The target is a tautomerase family protein from Micrococcales: MPHIRVDLHESHRPRMAEISSALHASLVEGLVMPDDDLFQIFTLHAEGELVFSPTFPEAERDDIIYIQVLASHGYTPELKQQMYAAMVKNMAAIGIRQDTLLVSIVEIDGANNWHSPAKPVAA

The starting binder is a nanobody of 122 residues: QVQLVETGGGLVQAGGSLRLSCAASGNIRSILLVGWYRQAPGKQRELVAAINSRGRTAYADSVQGRFTISRDNAKNAVYLQMNSLTPEDTAVYFCNAQDWDEEDDFDILFYWGQGTQVTVSS

The site on the target includes a stretch from Val28 to Asp37, where hydrophobic side chains precede a run of aspartates, a segment from Ser72 to Gln82, and a loop around Gly110. Numbering is sequential along each chain and follows no antibody scheme. All structures and binding outcomes described here are computed, not measured.

## Variant 1

Ala50Arg + Ala58Ser + Phe106Leu + Phe110Val alters two CDR2 alanines that graze target Val32, and two CDR3 phenylalanines. Phe106 has no stable partner, while Phe110 rests on target His73, Gly74 and Tyr75. Predicted binding is far weaker, and the starting design is kept. No reliable pose emerges, so the cause cannot be traced.

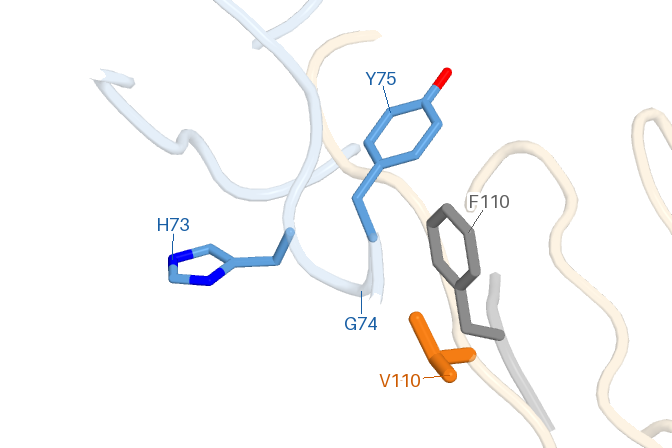
Phe110Val near target His73, Gly74 and Tyr75, with the variant laid onto the earlier pose, the old side chain gray, the new one orange and target residues blue. Throughout, dashed lines are the polar contacts of just the one model drawn; the text follows the consensus of the predictions, so the two can differ.

## Variant 2

Trp100Tyr shrinks a CDR3 ring that lies against target His115. Predicted affinity is essentially unchanged, and the edit is dropped. Tyrosine makes no lasting contact, suggesting that the tryptophan's packing contributes little.

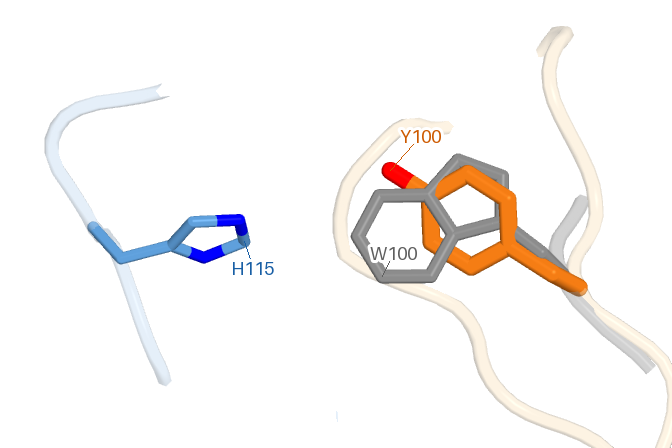
Trp100Tyr beside target His115.

## Variant 3

Ser53Tyr enlarges a CDR2 residue with no steady hold on the target. Predicted affinity is higher, making this the best design so far. The tyrosine reaches target Pro34. Aromatic rings stack well against proline, which probably explains the gain.

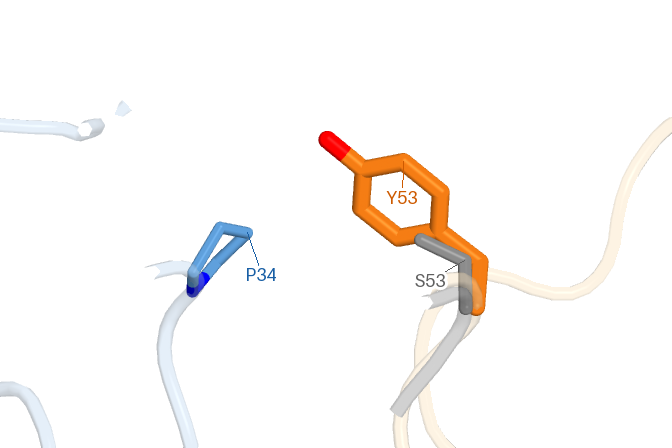
Ser53Tyr beside target Pro34.

## Variant 4

In Leu33Arg + Tyr53Arg + Phe106Leu + Phe110Asp, the outgoing residues pack on target Val32 (from CDR1), Pro34, Trp114 and His73–Gly74, respectively. Predicted binding is weaker, so variant 3 stands. Arg33 touches target Val32, Tyr75 and Leu79, but Arg53 leaves Pro34, Leu106 only brushes the surface, and Asp110 keeps just Gly74. Lost ring packing and a charge among hydrophobic groups are both plausible costs.

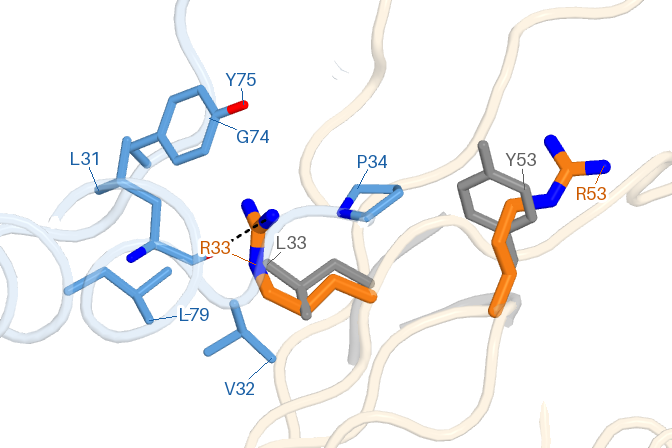
Leu33Arg and Tyr53Arg with target Val32, Pro34, Tyr75 and Leu79.

## Variant 5

Glu102Pro replaces a CDR3 residue that has no regular target partner. Predicted affinity holds level, and the edit is not retained. The proline merely grazes target Pro117, consistent with a peripheral position.

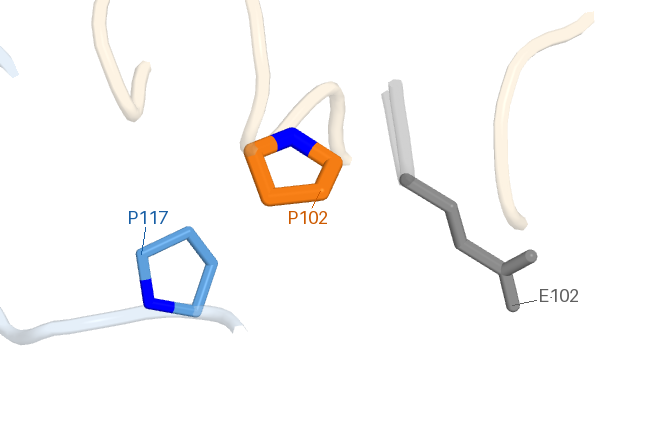
Glu102Pro near target Pro117, with the old binder laid onto the new pose.

## Variant 6

Tyr53Phe + Arg54Tyr + Arg56Lys + Phe106Leu centres on CDR2. Tyr53 and Arg54 lie on target Pro34, and Arg54 forms a salt bridge with Asp36. Arg56 covers target Val28 and Val32 and pairs with Asp35, while Phe106 meets Trp114.

Predicted affinity is lower, and variant 3 remains the best design so far. Lys56 and Leu106 preserve their predecessors' contacts. However, Phe53 slips off Pro34, and Tyr54 keeps that packing without the salt bridge. Either loss may contribute.

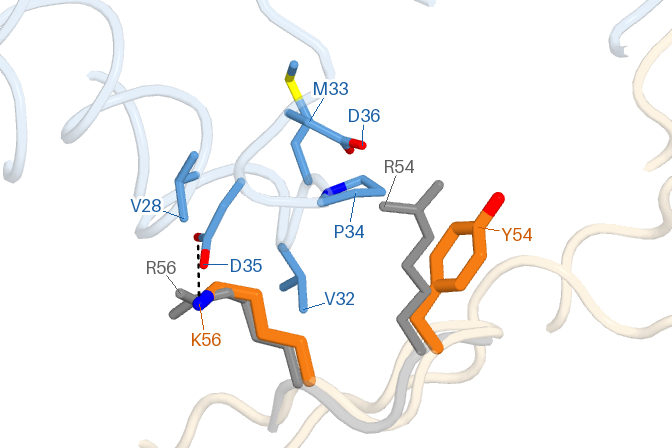
Arg56Lys and Arg54Tyr with target Val28, Val32, Pro34, Asp35 and Asp36.

## Variant 7

Arg54Gln + Gln98Ala + Trp100Tyr + Phe110His changes the partner of target Asp36 and three CDR3 residues. Gln98 skims target Tyr75, Trp100 meets His115, and Phe110 covers His73 and Gly74. The variant is set aside, as predicted binding is weaker. His110 gains hydrogen bonds to the backbone of target His73 and Gly74, but Ala98 and Tyr100 make no steady contact, and neutral Gln54 retains only Pro34. The missing salt bridge is again a suspect.

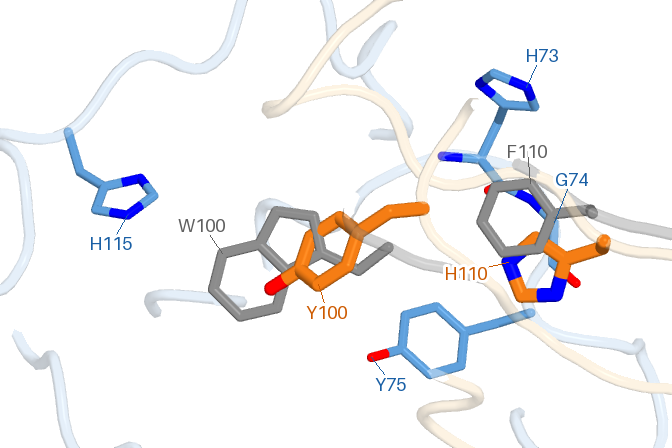
Phe110His and Trp100Tyr with target His73, Gly74, Tyr75 and His115.

## Variant 8

Arg56Tyr + Phe110Leu replaces the arginine spanning target Val28, Val32 and Asp35, and the ring on His73 and Gly74. Predicted affinity is much lower, leaving variant 3 in place. Tyr56 shifts to target Pro34 and Asp35, hydrogen-bonding to the latter's backbone, and Leu110 touches only Gly74. Giving up both the valine packing and the salt bridge is probably costly, although the edits are not tested separately.

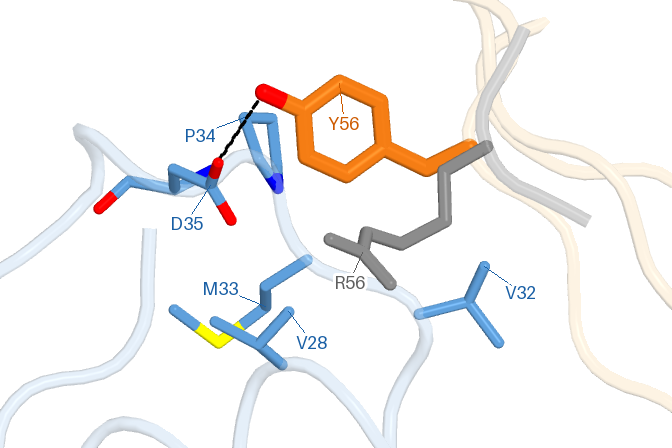
Arg56Tyr with target Val28, Val32, Pro34 and Asp35.

## Variant 9

Asn52Phe + Arg56Ala removes a CDR2 hydrogen bond to the backbone of target Val32, along with the arginine's contacts at Val28, Val32 and Asp35. Predicted binding is far weaker, and neither edit is kept. The variant has no dependable pose, perhaps because two neighbouring anchors disappear together.

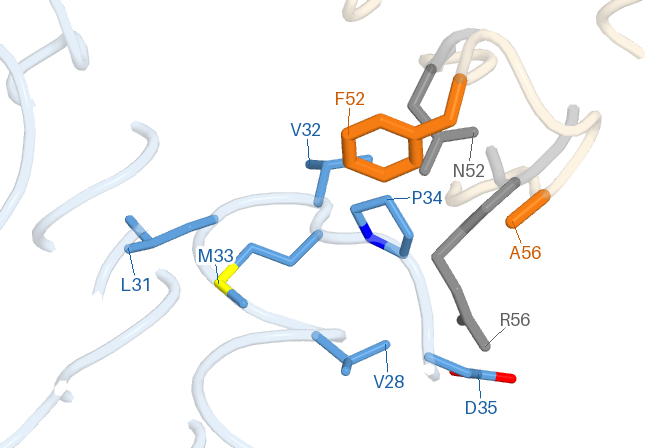
Asn52Phe and Arg56Ala near target Val28, Val32 and Asp35.

## Variant 10

Ala58Thr + Asp107Glu enlarges an alanine just within reach of target Val32 and Gln82, and a CDR3 aspartate that now lacks a steady partner. Predicted binding is stronger, and this becomes the best design so far. Thr58 packs on Val32 and hydrogen-bonds to Gln82, a dual role suited to its methyl and hydroxyl groups. Glu107 only grazes target Gly110, so threonine is the likelier contributor, though neither edit is isolated.

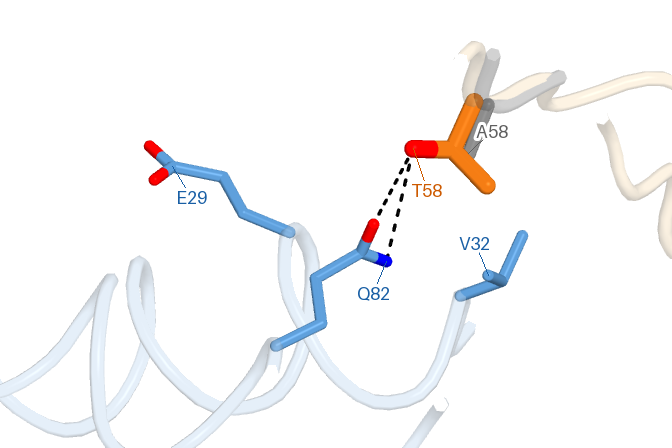
Ala58Thr with target Glu29, Val32 and Gln82.

## Variant 11

With Leu33Phe + Gln98Ala + Asp104Ser + Ile108Leu, the residues replaced are a leucine on target Val32, a glutamine grazing Tyr75, an unengaged CDR3 aspartate and an isoleucine on Ser72. Predicted affinity is lower, so variant 10 is retained. Phe33 adds target Leu79, Leu108 stays on Ser72, and Ala98 and Ser104 have no stable partners. Binder Thr58 loses its packing on Val32, hinting that the larger ring disturbs the fit there.

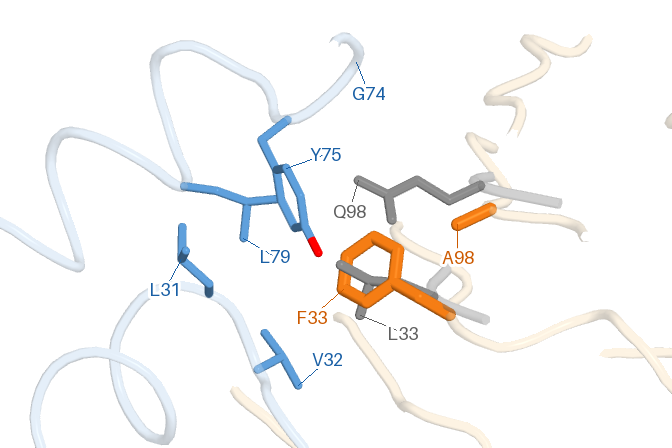
Leu33Phe and Gln98Ala with target Val32, Tyr75 and Leu79.

## Variant 12

Leu32Tyr + Asp105Gly + Ile108Leu + Phe110Gln spans CDR1 and CDR3. Binder Leu32 has no steady contact, Asp105 skims target Gly110 and Ala111, Ile108 meets Ser72, and Phe110 covers His73 and Gly74. Predicted affinity is higher, and all four edits pass into the best design so far.

Leu108 now packs on target Tyr75. The other new contacts are light: Tyr32 with target Met33, Pro34, Asp37 and Tyr75, Gly105 with Asn113, and Gln110 with Gly74 and Thr76. These do not clearly explain the gain, though CDR3 may settle differently.

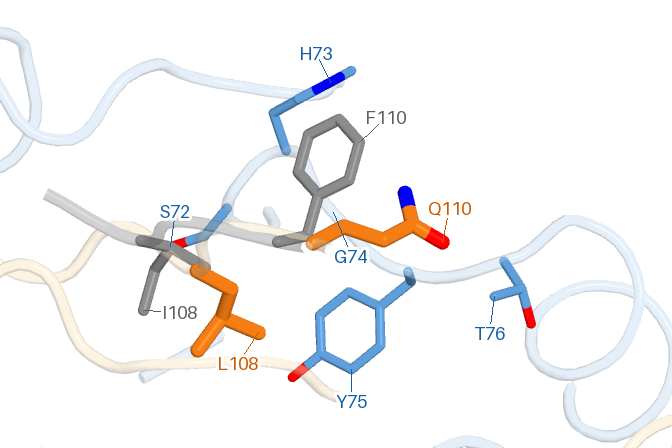
Ile108Leu and Phe110Gln with target Ser72, His73, Gly74, Tyr75 and Thr76.

## Variant 13

Asn52Thr shortens the side chain that packs on target Val32 and hydrogen-bonds to its backbone. Predicted binding is much weaker, and asparagine stays. Threonine keeps the packing but loses the hydrogen bond. Since this is the only edit, the amide's reach to the backbone appears central.

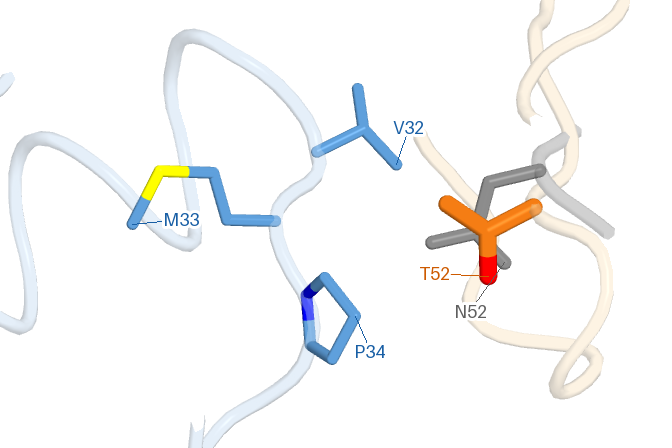
Asn52Thr with target Val32, Met33 and Pro34.

## Variant 14

Gly105Ser adds a small side chain where CDR3 brushes target Asn113. Predicted affinity is about the same, so variant 12 stands. Serine touches target His115 just as lightly, suggesting that either small residue fits.

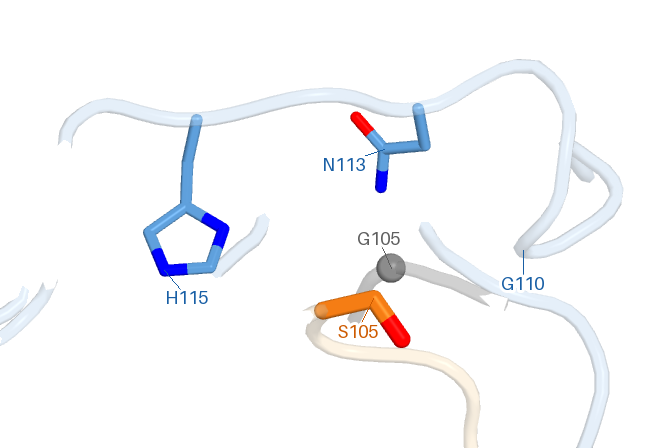
Gly105Ser near target Gly110, Asn113 and His115.

## Variant 15

Arg56Leu + Gln98Val + Phe106Trp + Glu107Ser alters the arginine on target Val28, Val32 and Asp35, and three CDR3 contacts. At this stage Gln98 hydrogen-bonds to the target's Gly74 backbone, Phe106 packs on Met1 and bonds through its own backbone to Ser72, and Glu107 lies on Gly110.

Predicted binding is weaker, and the edits are discarded. Leu56 retains only Val32, Val98 and Ser107 barely reach their partners, and Trp106 moves to target His115, packing and hydrogen-bonding there. The lost polar contacts probably outweigh this addition.

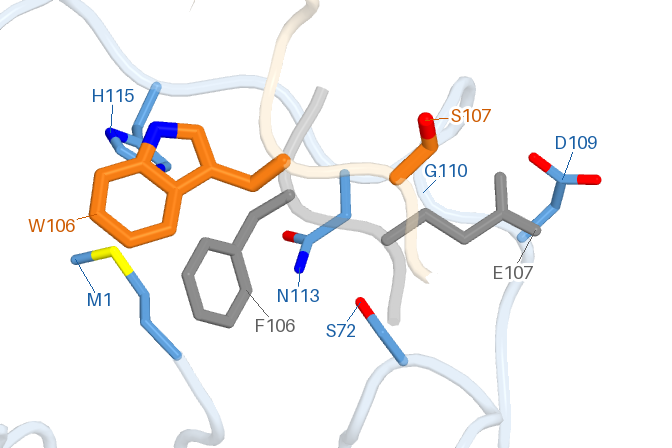
Phe106Trp and Glu107Ser with target Met1, Ser72, Gly110 and His115.

## The resulting design

Variant 12 is the best overall. It carries Leu32Tyr + Ser53Tyr + Ala58Thr + Asp105Gly + Asp107Glu + Ile108Leu + Phe110Gln, and its predicted affinity is far higher than at the start, with a confidently modelled interface.

Its sequence is: QVQLVETGGGLVQAGGSLRLSCAASGNIRSIYLVGWYRQAPGKQRELVAAINYRGRTTYADSVQGRFTISRDNAKNAVYLQMNSLTPEDTAVYFCNAQDWDEEDGFELLQYWGQGTQVTVSS

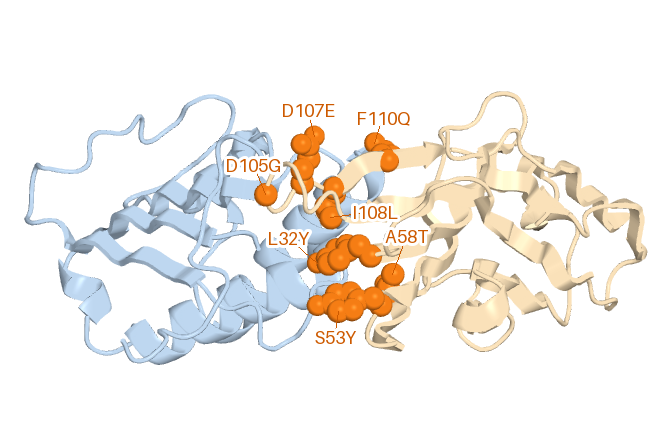
The whole final complex, with the target pale blue, the binder pale orange and side chains that differ from the start as orange spheres.

## What the target asks of a binder

The predictions favor a CDR2 fitted closely to target Val28–Asp36. The clearest evidence, from single edits, supports asparagine at binder position 52 for the Val32 backbone and tyrosine at 53 for Pro34. Combined edits support arginines at 54 and 56 opposite Asp36 and Asp35, threonine at 58 between Val32 and Gln82, and leucine at 33 against Val32 and Leu79.

In the modelled CDR3, Gln98 supplies an amide for the target's Gly74 backbone, while Phe106 and Leu108 offer hydrophobic packing to Met1 and Tyr75. Framework Tyr37 and Trp112 meet target Thr76, and Arg45 pairs with Glu78, although none of these framework residues is varied. Binder positions 100, 102 and 105 tolerate the single edits tried, and 110 need not be aromatic.

The predictions argue against losing the hydrogen bond from position 52 and, less directly, against removing the positive charges at 54 and 56 or placing a bulkier or charged side chain at 33.